Engineer: The target is a DUF3846 domain-containing protein from Eubacteriales, possibly a single domain of it: MSKIKVLVVEPNRNPYVKEIRPTLKEEQKIVGGLIEPVDLDENGEIVLICNEKGKVNRMQPNRYVPQIEDTVFGTFFLCGGEGEDFSSLSGQQIFYFRNYFAVGNPLDIGKGRSSCR

The starting design is an 89-residue minibinder: SAERERLEAELRARIRELIDRIRRAATGPLEKLGRETFYILRFVLESGDPKQVALSFDQLRRRLEGTPLRPIVDEISRAAAAPLEALLA

Predicted complex (target, then binder):
């Protein structure tokens, strides 16, 4: 199984690229528990992977993610989706999200607020 | 042991059946939910760990509550209960 490039977003830290094998063990290790996969788009081109119990376990609030209209708790990462498989993010996707999730980003309009249901 | 191998094979077959039924049922407005569910199920099948299977069945029941996909998970998890309990013993 070849490695893919993902973008890891930790609370209060700048995002970084990591190469992982898209296995259950590696993905659960990043998020600290069972994964919760959420497609960021209708076609599943970008997938957000976070901890399934991030809110319940009171993990640190991390970032507001406008594509899902919600705040993600704990460390999460983004990867590509290709059909039913995970894939690398493109260079353009990495550039966009690395800047969007940068600490102190002036375009962060959801900082400090929660879009709770 | 041969008994453990048989139980693990039965568990894998139930998970494959679940995947197939989710794939068929998750059409139209359910496509996104099905894709997200499938990401979880693939890992469960690949792990082969009975503890992981049990945790993931619980996760899927919570995630799919109130959706047309929930009854499928309920049926399969009930059918898998005996081999799963034996493997966890």

Where do they meet?

Analyst: Binder helices 2 and 3 lie across the target strand running from Ile35 to Asp39, and helix 1 reaches target Glu84. The site mixes acidic side chains with nonpolar ones such as Leu24, Pro37 and Phe86. Every structure and binding outcome here is computed, with nothing measured.

Engineer: The starting design is our reference until a candidate beats it. Its Arg63, in helix 3, hydrogen-bonds to the backbone of target Pro37. Tell me if R63D compromises binding.

Analyst: Yes, predicted binding is compromised. Binder Gln59 gains a hydrogen bond to target Glu36, but Asp63 puts a negative charge beside that same glutamate. Repulsion and the lost backbone bond probably both contribute.

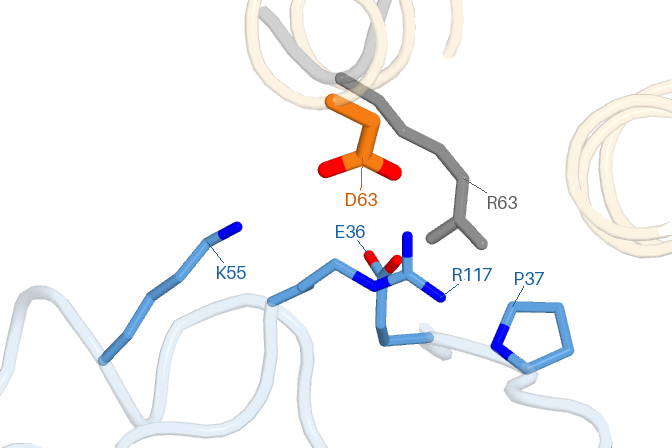
R63D near target Glu36 and Pro37, with the old side chain gray, the new one orange and target residues blue. Throughout, dashed lines are the polar contacts of just the one model drawn; the discussion ignores those that don't recur across predictions.

Engineer: Lys32, in helix 2, rests against target Asp39 and hydrogen-bonds to its backbone. Would ordering K32E give me a better binder?

Analyst: No, a worse one is predicted. The candidate has no reliable placement on the target, plausibly because the substitution brings acid against acid.

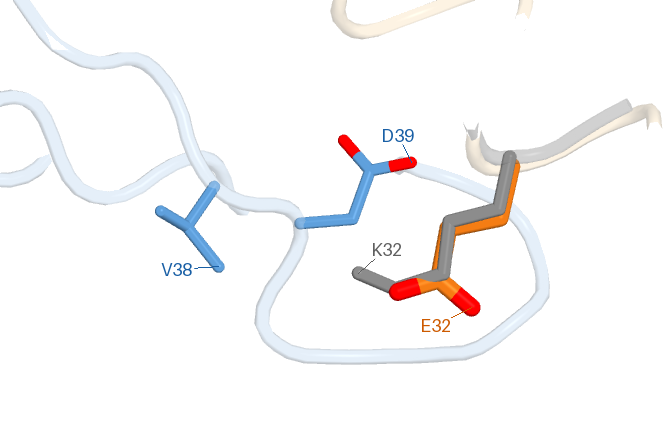
K32E beside target Val38 and Asp39.

Engineer: Binder Arg35 pairs with target Asp39 and bonds to the Glu42 backbone. Binder Tyr39 lies against target Pro37, Val47, Glu84 and Phe86. Is binding lower or higher after R35N with Y39E?

Analyst: Much lower, by prediction, and the pose is uncertain. Losing a cation and adding an anion seems ill suited to this acidic patch, though neither substitution can be blamed alone.

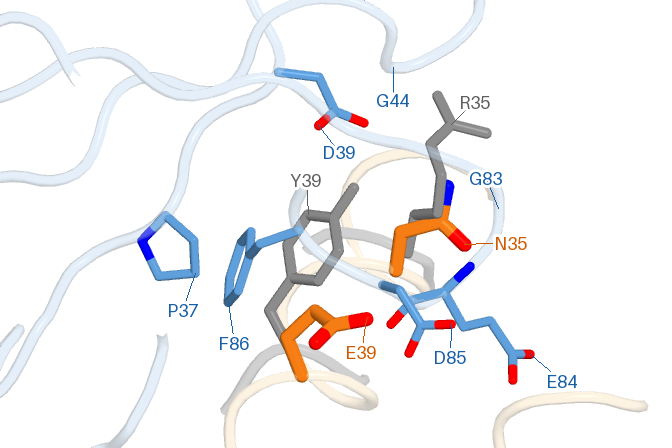
R35N and Y39E overlaid on the reference pose, near target Pro37, Asp39, Glu84 and Phe86.

Engineer: Binder Arg42 forms a salt bridge with target Asp85. Binder Gln59 bonds to the backbone of target Ile35 and touches Glu52. Does R42Y with Q59E compromise binding?

Analyst: Yes, severely in the prediction, with no dependable docking. Tyrosine cannot keep the salt bridge, and glutamate lacks glutamine's hydrogen-bond donor. Either or both could be responsible.

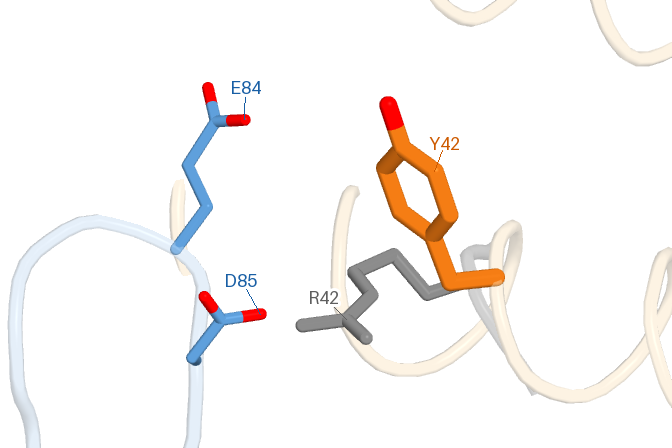
R42Y overlaid on the reference pose, near target Glu84 and Asp85.

Engineer: Arg23, in helix 1, makes a salt bridge to target Glu84. Would R23P give me a better binder?

Analyst: No, the expected binder is far worse, and its position is unresolved. Proline removes the charge and probably disrupts the helix too.

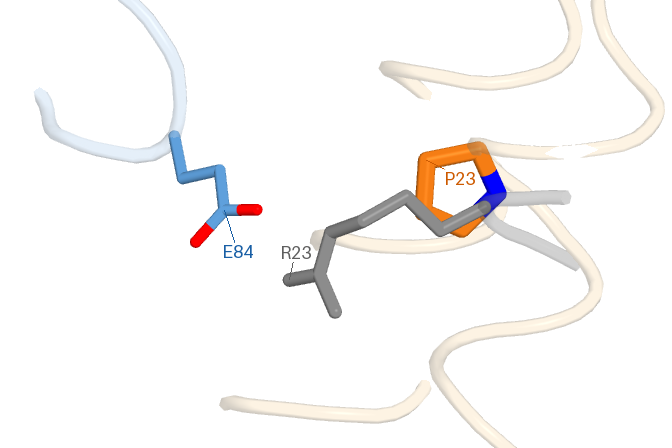
R23P near target Glu84.

Engineer: Back to binder Arg42 and its partner, target Asp85. Is binding lower or higher after R42K?

Analyst: Higher, as modelled, so this candidate becomes the reference. Lys42 keeps the same salt bridge, and the contacts don't explain its advantage.

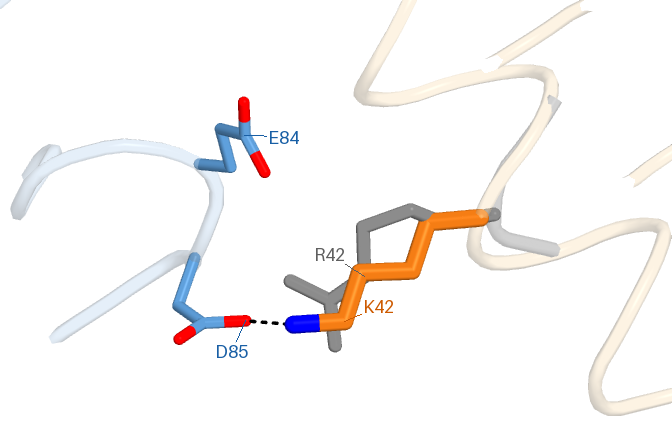
R42K beside target Glu84 and Asp85.

Engineer: Binder Gln59 still meets the target's Ile35 backbone and Glu52. Tell me if Q59W compromises binding.

Analyst: Yes, predicted binding falls sharply, and no trustworthy pose emerges. The bulky ring probably cannot reproduce glutamine's fit against the strand.

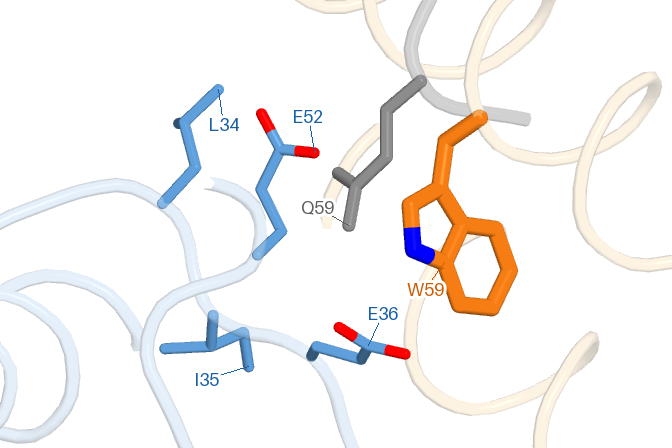
Q59W near target Leu34, Ile35, Glu36 and Glu52.

Engineer: Binder Glu36 touches target Val38 and bonds to the backbone of target Asp39, close to that residue's negative charge. Would E36Q be a better binder to order?

Analyst: No, it is predicted to be far worse, without a settled pose. Removing a like charge looks helpful, but the carboxylate may be needed to accept the backbone hydrogen bond. That explanation is tentative.

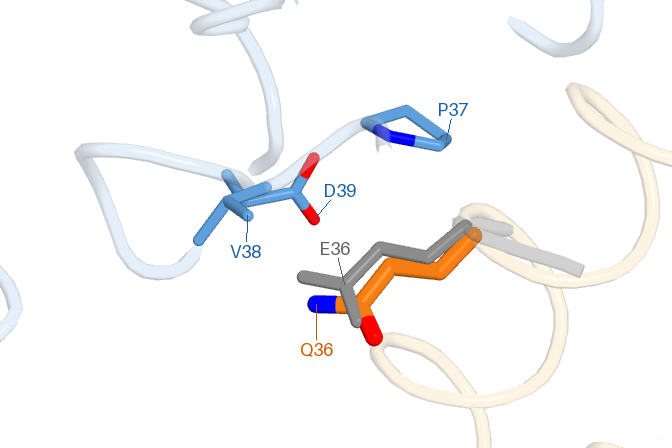
E36Q beside target Pro37, Val38 and Asp39.

Engineer: In this reference, binder Arg63 pairs with target Glu36 as well as bonding to the Pro37 backbone. Is binding lower or higher after R63S?

Analyst: Computed binding is much lower. Ser63 makes no lasting contact. Since a neutral residue also loses here, arginine's reach and charge appear useful in themselves.

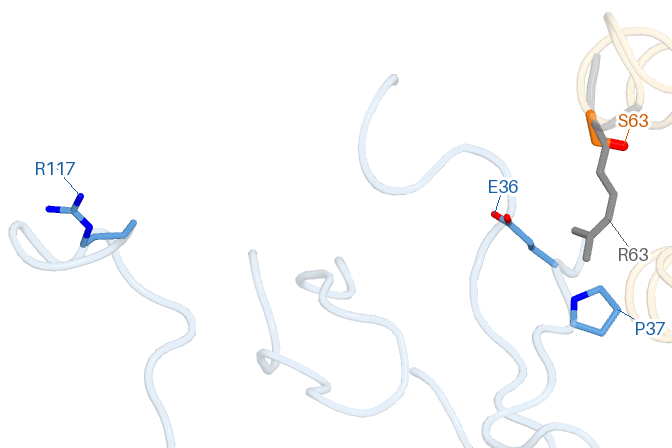
R63S near target Glu36, Pro37 and Arg117.

Engineer: Ser47, in helix 2, only grazes target Leu24. Does S47V compromise binding?

Analyst: Yes, it is predicted to weaken. Val47 does settle against that leucine, so the contacts don't account for the loss. Valine's modest helix propensity might contribute.

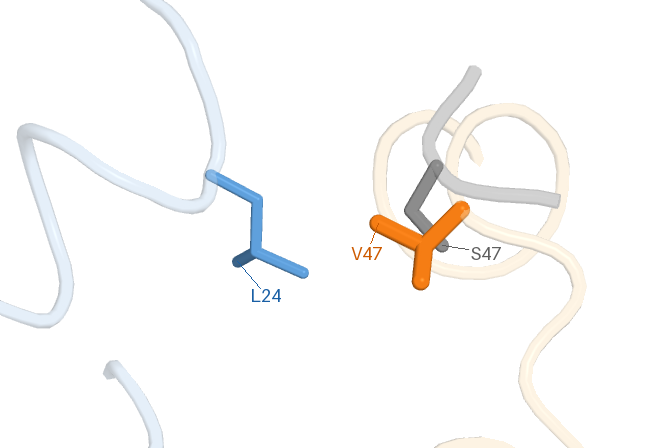
S47V beside target Leu24.

Engineer: Binder Tyr39 covers target Pro37, Val47, Glu84 and Phe86. Binder Phe43 touches target Pro22, Thr23, Leu24, Glu27, Ile35 and Phe86. Would Y39R with F43Q give me a better binder?

Analyst: Yes, a far better one in the prediction, and it is the new reference. Arg39 retains the tyrosine's packing, pairs with target Asp39, and bonds to the backbones of target Gly44, Gly83 and Asp85. Gln43 bonds to the target's Pro22 and Leu24 backbones while touching Leu24 and Phe86. Binder Gln52 also regains its bond to target Gln28. Long polar side chains seem able to pack while satisfying backbone groups, but this candidate cannot divide the credit.

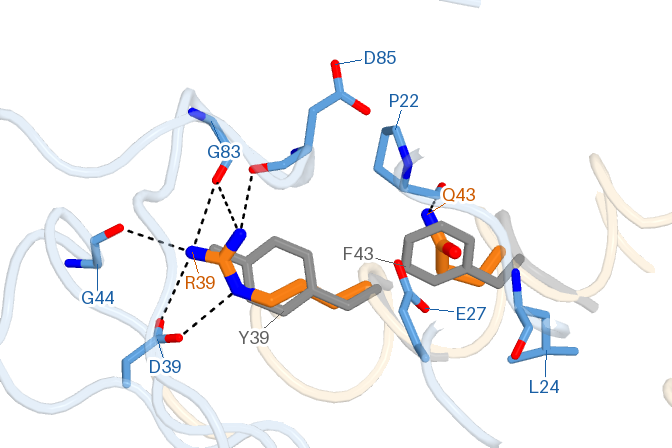
Y39R and F43Q among target Pro22, Leu24, Asp39, Gly44, Gly83 and Asp85.

Engineer: Binder Lys32 still contacts target Asp39, including its backbone. Is binding lower or higher after K32R?

Analyst: Neither; predicted binding is essentially the same, so Lys32 stays. Arg32 still touches that aspartate but trades the backbone bond for a salt bridge to target Glu42, apparently an even exchange.

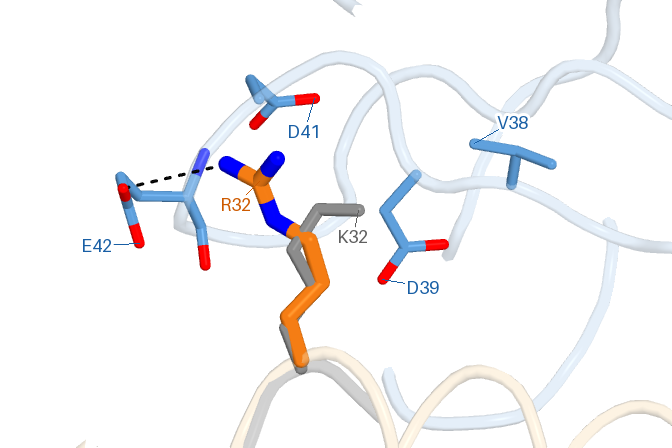
K32R near target Asp39, Asp41 and Glu42.

Engineer: Glu5, in helix 1, has no consistent contact with the target. Tell me if E5D compromises binding.

Analyst: No, modelled binding is intact but no better, and the reference stands. Asp5 is also away from the interface, which likely explains the indifference.

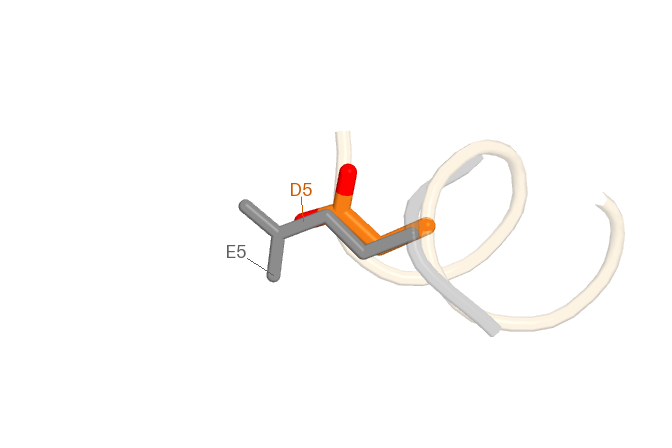
E5D, with no target residue near enough to draw.

Engineer: Binder Ile40 sits on target Pro37. Binder Arg62 pairs with target Glu52, near the like charge of Lys53. Would I40K with R62N give me a better binder?

Analyst: No, a far worse one is expected. Lys40 keeps the proline contact and bonds to the target's Ile35 backbone, but Asn62 loses touch. Binder Arg39 also leaves target Pro37, and binder Arg63 loses its salt bridge to target Glu36. The cost could come from lost ion pairs, a charge at a nonpolar spot, or both.

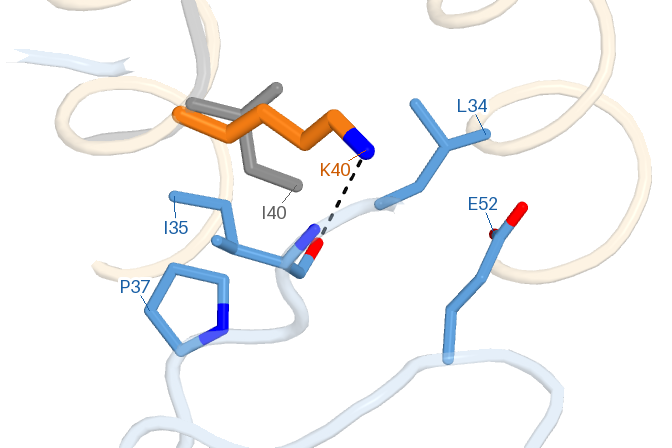
I40K near target Leu34, Ile35, Pro37 and Glu52.

Engineer: Binder Arg39 combines packing, backbone bonds and a salt bridge to target Asp39. Is binding lower or higher after R39F?

Analyst: Lower, by prediction. Phe39 packs against target Pro37, Val47, Glu84, Asp85 and Phe86 but makes none of the polar bonds, and binder Arg35 loses its bond to the target's Glu42 backbone. New contacts nearby, including binder Gln43 with target Glu27, don't compensate. Filling the space seems insufficient.

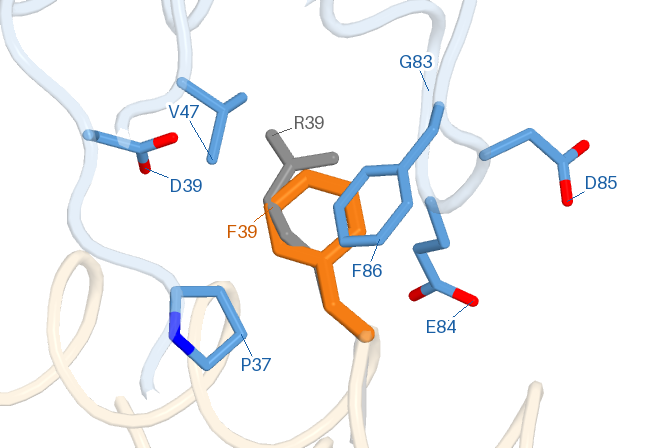
R39F among target Pro37, Asp39, Val47, Glu84 and Phe86.

Engineer: Starting from the same arginine and its contacts, does R39I compromise binding?

Analyst: Yes, heavily in the model. Ile39 reaches only target Pro37 and Phe86, although binder Glu36 gains contact with that proline. Isoleucine lacks the polar bonds and packs less widely than phenylalanine, which may explain the larger loss.

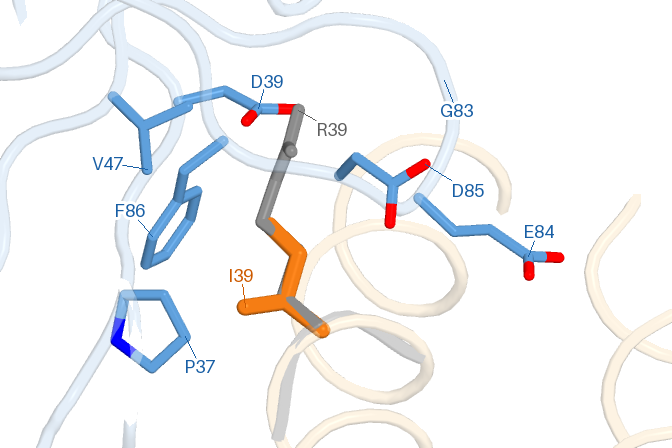
R39I among target Pro37, Asp39, Val47, Glu84 and Phe86.

Engineer: Binder Ile40 still rests on target Pro37. Would ordering I40L give me a better binder?

Analyst: Yes, a better one is predicted, and it becomes the reference. Leu40 touches target Ile35 as well as Pro37. Binder Arg16 gains a salt bridge to target Glu84, though binder Asp20 also nears that acid, and binder Arg35 meets target Gly44. Binder Arg39 gives up target Pro37, Val47 and the Asp85 backbone. Leucine's shape probably suits this nonpolar patch and lets the interface resettle.

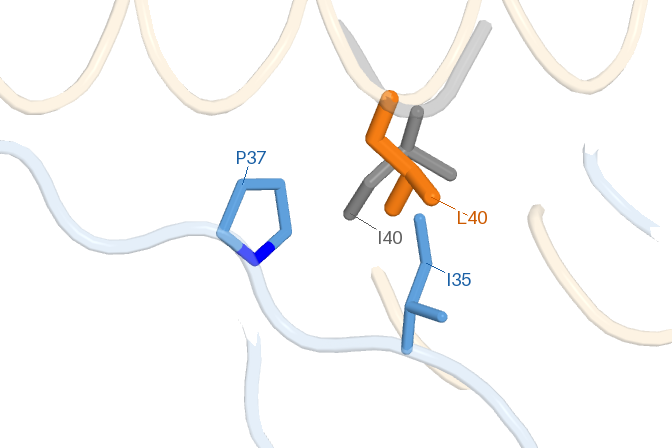
I40L beside target Ile35 and Pro37.

Engineer: Binder Arg39 now pairs with target Asp39, bonds to the Gly44 and Gly83 backbones, and touches Gly81, Glu84 and Phe86. Is binding lower or higher after R39S?

Analyst: The computed binding is much lower. Ser39 touches only target Pro37 and Phe86. Binder Gln43 recovers a bond to the target's Leu24 backbone, but the new contacts of binder Arg16 and Arg35 disappear. Polarity without length or charge appears inadequate.

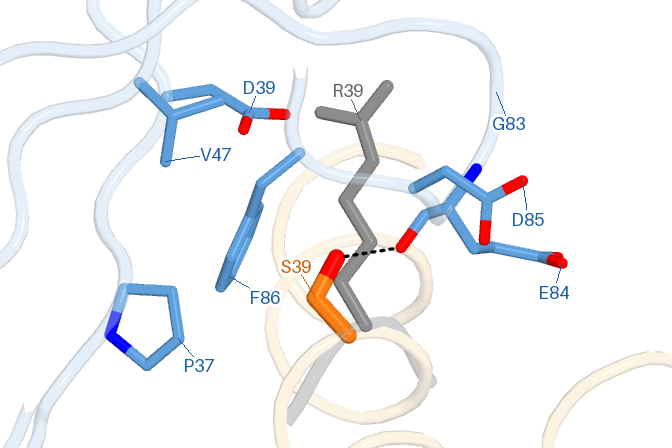
R39S among target Pro37, Asp39, Gly83, Glu84 and Phe86.

Engineer: Binder Arg23 still pairs with target Glu84. Tell me if R23Y compromises binding.

Analyst: Yes, predicted binding drops. Tyr23 finds no steady partner. Binder Gln43 bonds to the target's Leu24 backbone, and binder Asp20 leaves target Glu84, but binder Glu46 approaches the like charge of target Asp85. Tyrosine tolerates a helix far better than proline, so the salt bridge itself probably matters.

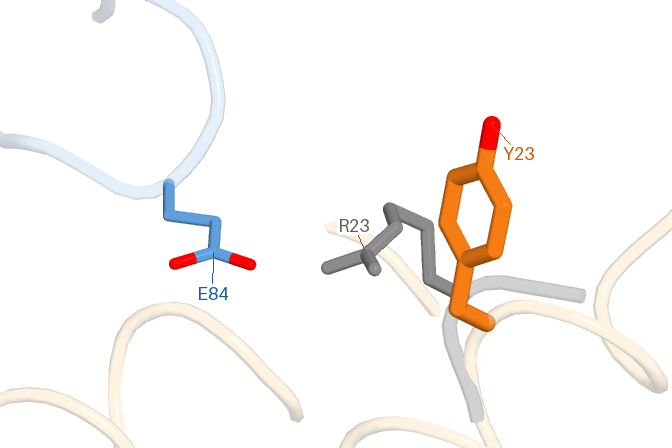
R23Y near target Glu84.

Engineer: Which design comes out best overall?

Analyst: The one carrying R42K, Y39R, F43Q and I40L. It has a confidently modelled interface and far better predicted binding than the start: SAERERLEAELRARIRELIDRIRRAATGPLEKLGRETFRLLKQVLESGDPKQVALSFDQLRRRLEGTPLRPIVDEISRAAAAPLEALLA

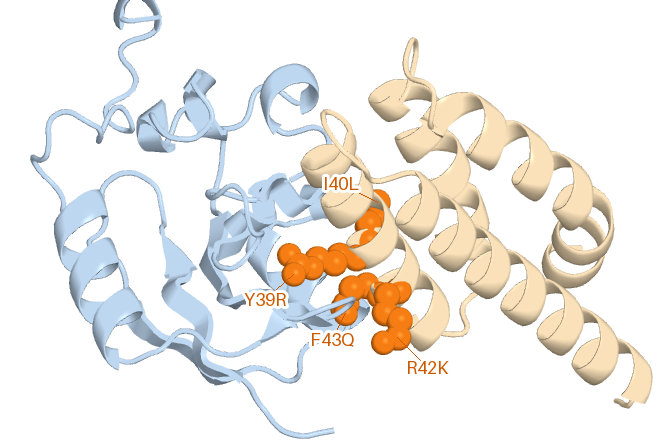
The final complex, with the target pale blue, the binder pale orange and side chains that differ from the start as orange spheres.

Engineer: What does this target want from a binder?

Analyst: The predictions favor positive side chains facing its acids: binder Arg16 and Arg23 at target Glu84, Lys42 at target Asp85, Arg35 and Arg39 at target Asp39, and Arg62 and Arg63 near target Glu52 and Glu36. Binder position 39 particularly favors arginine, which combines reach, charge and backbone bonding, while position 32 accepts lysine or arginine.

They also favor binder Leu40 over the target's Ile35 and Pro37, with binder Glu36, Gln43 and Gln59 bonding to target backbone, although Gln43 is never assessed alone. They disfavor acids at binder positions 32 and 63, short or purely nonpolar residues at 39, tryptophan at 59, valine at 47, uncharged replacements at 23, and neutralizing binder Glu36 merely because it lies near another acid.